# Minibinder designs against Early growth response protein 1

Target sequence: GPLGSERPYACPVESCDRRFSRSDELTRHIRIHTGQKPFQCRICMRNFSRSDHLTTHIRTHTGEKPFACDICGRKFARSDERKRHTKIHLRQKD

Starting binder sequence: PPPPLTPAQEKRNAFKRRIAKGLIRMMKRMGASEADIALAYRLKANFHEGFERLLDVALKALQ

This is the structural model for those sequences.
């Protein structure tokens, strides 16, 4: 046709009608169909198919405090919180 | 001889096989080289070890 196809990469799954403009988009989509999960939680090592699902999953660890201060043992939900806290020990006097 | 596949493994393999067939058809339609198409057929024939490599070959050929 006069414009050609905007989305030439059709999903080969018979029950799926998705089409993509780039081959990397199709590849990522196929990996979802086959259960490939490239996004790994570094806290519990669970794998996810999408980065936003990983981000939402990481929130379930927020009630846990895996990052302990090496000096006083106070625990934090995030590594940046522990790092910022650890610096308070540099201000203490004898 | 190797143990038979479970029904779930059989369904997953059949699904991946249908995907591989569609990817090879797309490679042919879009002008992939004869060498890439032959490699994809070989990977399809050795399916348990070859599906992820076939996906990578098809991705590169379709770029």

All structures and effects on binding were computed, and none was tested experimentally.

## Contacts with target Thr34, Thr27 and Tyr9

With leucine in place of Arg12 and glutamate in place of Lys21, both on helix 1, the binder was predicted to be superior to the starting design. Arg12 had only grazed target Thr34, whereas Leu12 packed against it, plausibly because a nonpolar side chain suits threonine's methyl group. Binder position 21 made no lasting target contact in either form, but neither edit was tried alone. Both were kept in the template, the best design so far and the basis for further edits.

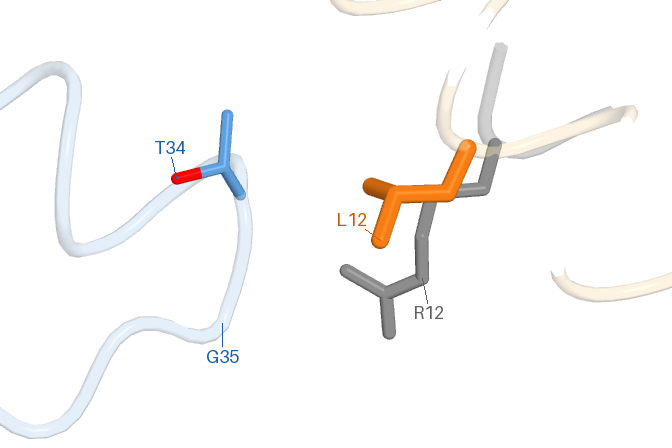
Leucine in place of binder Arg12, with the old side chain gray, the new one orange, and target Thr34 and Gly35 blue. In every panel, a dashed line is a polar contact in that particular model; only those that persist from model to model count as bonds in the text.

Relative to the template, glutamate in place of Leu59 on helix 3 was predicted to favor complex formation. Glu59 retained the leucine's backbone hydrogen bond to target Ser23 and its packing against Ser23 and Asp24, and added packing and a hydrogen bond to target Thr27. That polar contact probably outweighed the packing lost between binder Met26 and target Ala10, and between binder Leu55 and Thr27. The edit was carried forward.

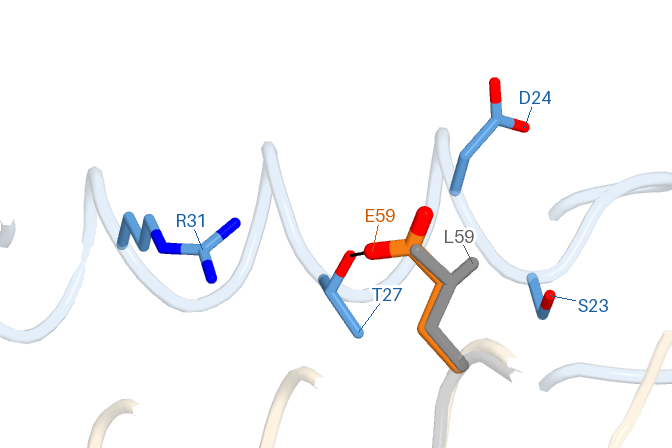
Glutamate in place of binder Leu59 near target Ser23, Asp24, Thr27 and Arg31, with the old binder laid onto the new pose.

Histidine in place of Met30 and isoleucine in place of Phe47 together raised the binder's predicted affinity. His30 on helix 1 lay against target Tyr9 as the methionine had, and position 47 on helix 3 had no persistent target contact before or after. Elsewhere, binder Phe51 gained packing with target Ile30, and binder Leu62 with target Ser23. Helix 3 may have settled more snugly, though neither edit could be credited separately. This design became the template.

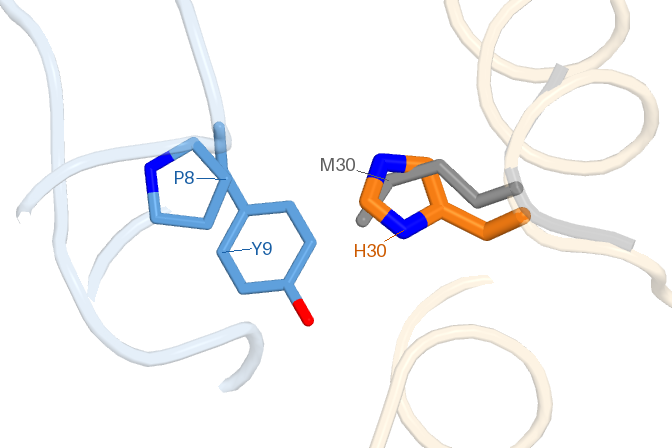
Histidine in place of binder Met30, beside target Pro8 and Tyr9.

## Along the target helix

Glutamine in place of Glu52 and tryptophan in place of Glu59: likely a far poorer binder than the template. On helix 3, Glu52 had formed a salt bridge with target Arg31, and Glu59 a hydrogen bond with target Thr27. The edited binder could not be placed reliably on the target, so its contacts were unknown. Losing a charge pair or crowding the target helix with a bulky ring could each have contributed. Neither edit was kept.

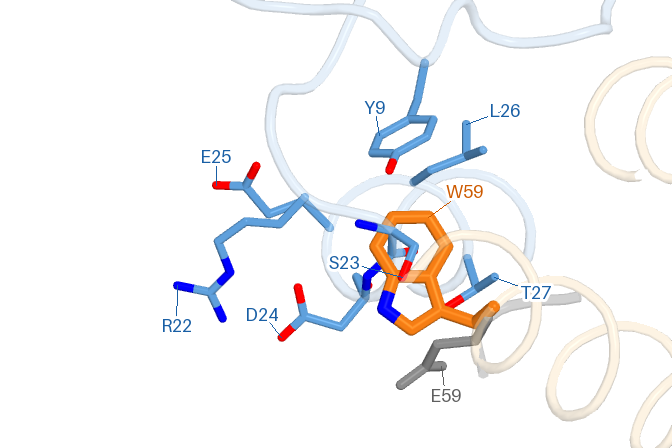
Tryptophan in place of binder Glu59, laid onto the template's pose near target Ser23, Asp24 and Thr27.

With alanine in place of Ile19 and proline in place of Leu55, the binder was expected to be greatly inferior to the template. Binder Ile19 had rested against target Val13 and Ile30, and binder Leu55 against target Ile30 and Arg31, so helices 1 and 3 both covered Ile30. No dependable model of the new complex emerged. Alanine presumably left a gap, while proline, which lacks a backbone amide hydrogen, may have distorted helix 3. The template was unchanged.

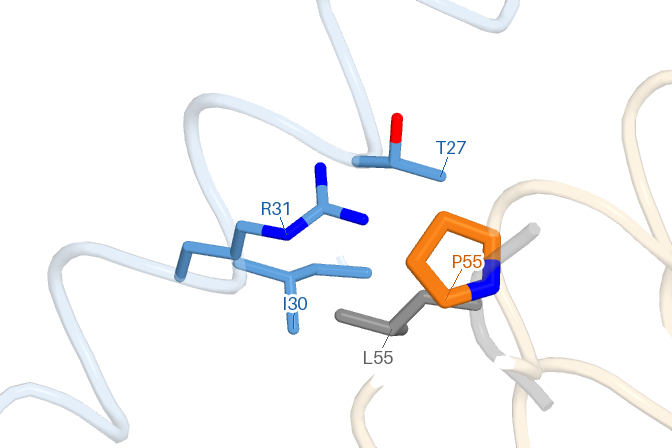
Proline in place of binder Leu55, superimposed on the template's pose with target Thr27, Ile30 and Arg31.

Compared with the template, tyrosine in place of both Leu12 and Phe51 seemed in the model to strongly disfavor complex formation. Binder Tyr12 hydrogen-bonded to the backbone of target Thr34 and packed against Thr34 and Pro38. Binder Tyr51 also hydrogen-bonded to Thr34 but lost the phenylalanine's contact with target Ile30, and binder His30 came away from target Tyr9. The new hydrogen bonds apparently did not repay the lost packing, and both edits were dropped.

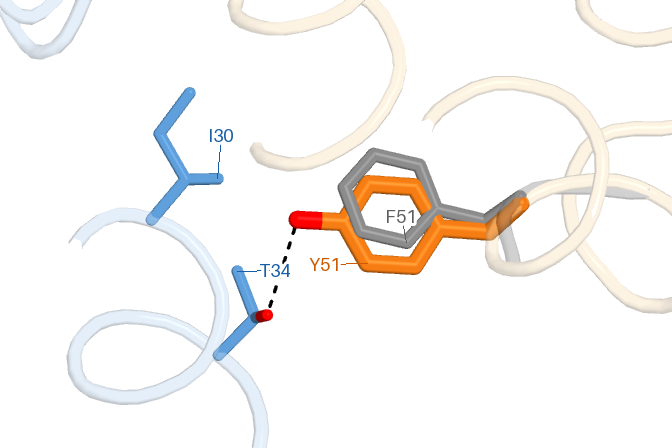
Tyrosine in place of binder Phe51 near target Ile30 and Thr34, with the old binder laid onto the new pose.

Glutamine in place of Glu59 kept the binder's computed affinity about the same. Gln59 made the same contacts with target Ser23, Asp24 and Thr27, suggesting that hydrogen bonding mattered more here than negative charge. Binder Lys16 and Glu52 gained hydrogen bonds to target Gln36, and Glu52 gained packing with target Arg31, without a clear net benefit. The template retained Glu59.

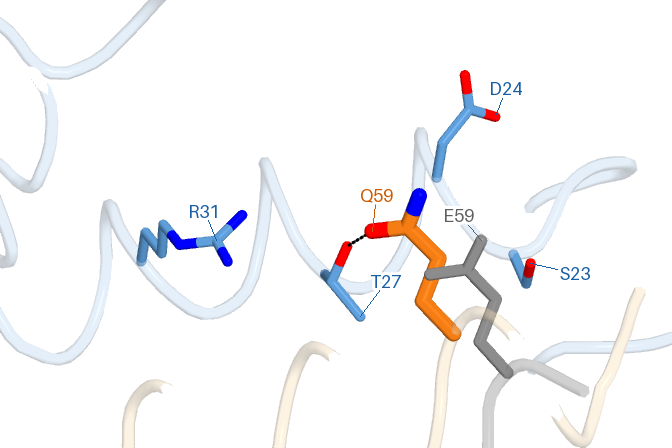
Glutamine in place of binder Glu59, with target Ser23, Asp24, Thr27 and Arg31.

Aspartate in place of Phe15 and isoleucine in place of Leu55: likely a much weaker binder than the template. Phe15 on helix 1 had spanned target Val13, His33 and Thr34, whereas the short, charged aspartate held no stable contact. Binder Ile55 touched target Thr27 and Arg31 but no longer Ile30, which also lost its contact with binder Phe51. Uncovering these largely nonpolar surfaces was a plausible cause, although the two edits could not be separated. The design was set aside.

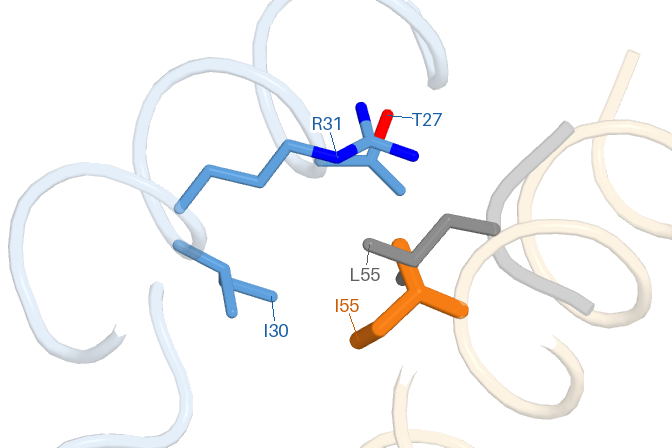
Isoleucine in place of binder Leu55, with target Thr27, Ile30 and Arg31.

## The target loop around Tyr9

With leucine in place of Phe15 and phenylalanine in place of His30, the binder was predicted to be roughly equivalent to the template. Binder Leu15 only brushed target His33 and Thr34, while binder Phe30 reached target Pro8 as well as Tyr9. Binder Ile19 picked up target Pro12, and binder Leu62 lost target Ser23. Gains and losses may have cancelled, so this did not establish that leucine alone was harmless. The template stayed as it was.

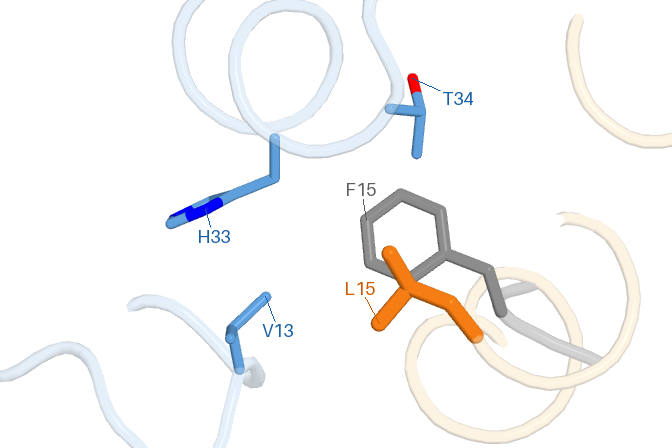
Leucine in place of binder Phe15, with target Val13, His33 and Thr34.

Relative to the template, phenylalanine in place of Met26 on helix 1 was predicted to disfavor complex formation. The methionine had touched target Tyr9 in the loop and target Leu26 in the helix. The ring kept Tyr9 and gained target Ala10 but lost Leu26, suggesting that a flexible chain bridged loop and helix better than a rigid aromatic group. The edit was not kept.

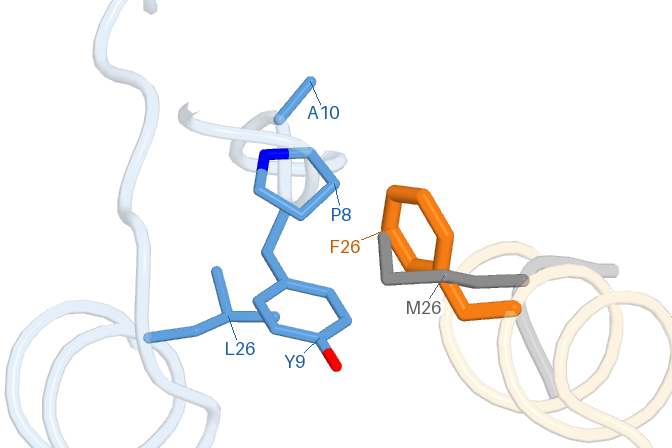
Phenylalanine in place of binder Met26, with target Pro8, Tyr9, Ala10 and Leu26.

Lysine in place of Met26 and isoleucine in place of Phe51 sharply lowered the binder's predicted affinity. Binder Lys26 hydrogen-bonded to the backbone of target Ala10 but gave up the packing with target Tyr9 and Leu26. The smaller Ile51 on helix 3 kept target Thr34 and lost Ile30. Binder Leu12 and Phe15 also parted from Thr34, and binder His30 from Tyr9, so the pair appeared to loosen packing across the interface. Neither edit was carried forward.

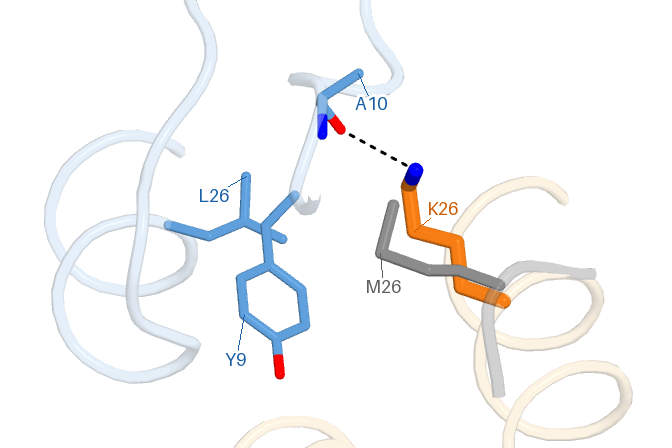
Lysine in place of binder Met26, with target Tyr9, Ala10 and Leu26.

Alanine in place of Leu55 and glutamate in place of Leu62: likely far below the template as a binder. On helix 3, Leu55 had covered target Ile30 and Arg31, while Leu62 had packed against target Tyr9 and Ser23 and made a backbone hydrogen bond to Tyr9. The new binding arrangement was too uncertain to interpret. Shortening one leucine and replacing the other with a charge probably removed useful nonpolar surface. The template kept both leucines.

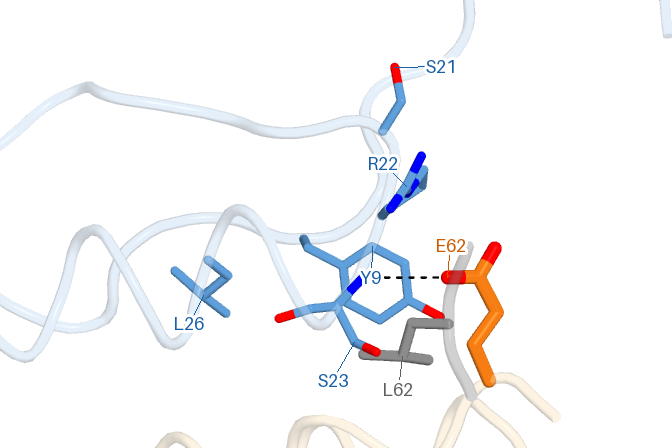
Glutamate in place of binder Leu62, near target Tyr9, Ser23 and Leu26.

## Around target Val13, Ile30 and Arg31

With leucine in place of Ile19 and glutamine in place of Asp56, the binder was expected to be inferior to the template. Binder Leu19 met target Pro12 and Val13, whereas the isoleucine had met Val13 and Ile30. On helix 3, neutral Gln56 lost the aspartate's salt bridge and only skimmed target Arg31, Pro38 and Arg42. The binder shifted, its Lys16 gaining a hydrogen bond to target Gln36 and its Leu23 losing Pro12. Either the altered branching or the missing charge could have been responsible, and both edits were dropped.

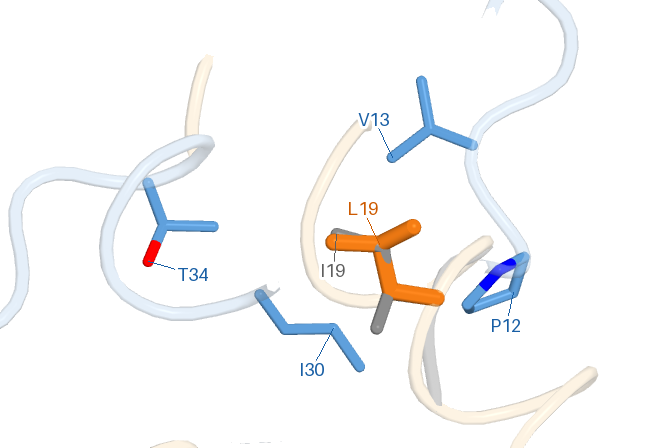
Leucine in place of binder Ile19 near target Pro12, Val13, Ile30 and Thr34, with the old binder laid onto the new pose.

Against the template, asparagine in place of Phe15 and leucine in place of Ile19 were computed to heavily disfavor complex formation. The original residues, a turn apart on helix 1, had together covered target Val13, Ile30, His33 and Thr34. Modelling gave no trustworthy placement for this design. A small polar side chain beside a reshaped nonpolar one may have broken up that patch. The template was retained.

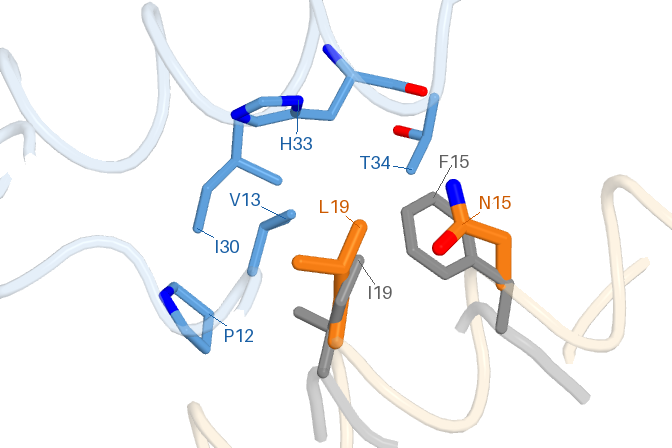
Asparagine in place of binder Phe15 and leucine in place of binder Ile19, with target Pro12, Val13, Ile30, His33 and Thr34.

Tyrosine in place of Glu52 and asparagine in place of Leu62 greatly lowered the binder's modelled affinity. Binder Tyr52 exchanged the salt bridge with target Arg31 for packing, and hydrogen-bonded to target Thr34. Binder Asn62 still touched target Tyr9 but lost the backbone hydrogen bond to it and the contact with target Ser23. Although binder His30 gained target Pro8, binder Leu12, Leu23 and Glu59 lost packing with target Thr34, Pro12 and Ser23, respectively. Glu59 also came close to the like charge of target Asp24, so repulsion may have compounded these losses. Neither edit was kept.

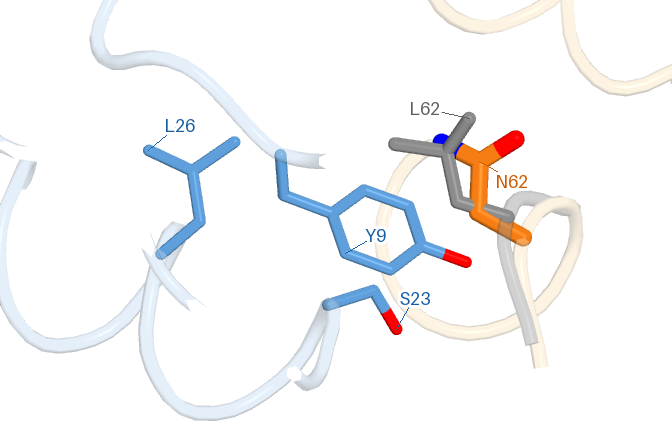
Asparagine in place of binder Leu62, with target Tyr9, Ser23 and Leu26.

Tyrosine in place of Phe51 and histidine in place of Leu55: likely a far poorer binder than the template. Both original helix 3 residues had packed against target Ile30, and the edited binder could not be positioned with any certainty. Polar groups are costly to bury against a hydrocarbon side chain, which may explain the result. The design was not adopted.

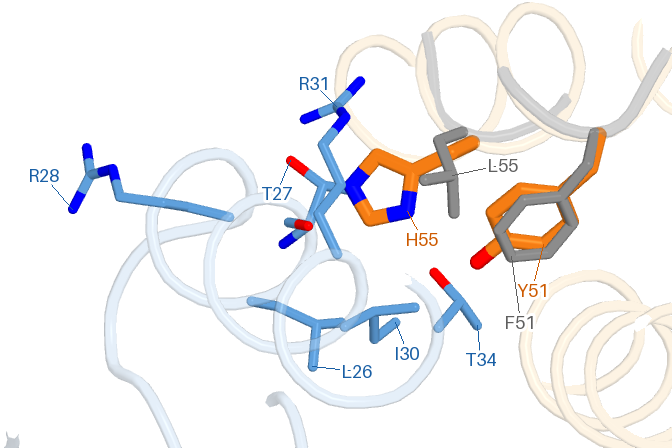
Tyrosine in place of binder Phe51 and histidine in place of binder Leu55, laid onto the template's pose near target Thr27, Ile30, Arg31 and Thr34.

## The whole interface

The best design overall carried Leu12, Glu21, His30, Ile47 and Glu59. It was predicted to bind far better than the starting design, and its interface was modelled with confidence.

Final binder sequence: PPPPLTPAQEKLNAFKRRIAEGLIRMMKRHGASEADIALAYRLKANIHEGFERLLDVAEKALQ

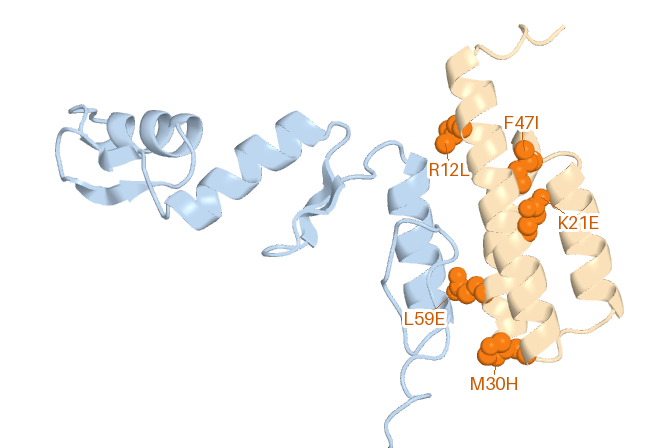
The final complex, with the target pale blue, the binder pale orange, and side chains that differ from the start as orange spheres.

The predictions favored a nonpolar core of binder Phe15, Ile19, Leu23, Phe51 and Leu55 over target Pro12, Val13, Ile30, His33 and Thr34, with binder Leu12 and Lys16 also against Thr34. Around target Tyr9, they favored a flexible methionine at binder position 26 and leucine at 62, and accommodated a ring at 30. On helix 3, they favored acidic residues at 52 and 56 facing target Arg31, and glutamate or glutamine at 59 to hydrogen-bond with target Thr27.

Only binder positions 26 and 59 were edited alone, so the other preferences rested on paired edits or modelled contacts. Within that limit, the predictions argued against small, polar or helix-breaking residues in the core, against removing the charges facing target Arg31, and against trading packing on target Ile30 or Tyr9 for extra hydrogen bonds.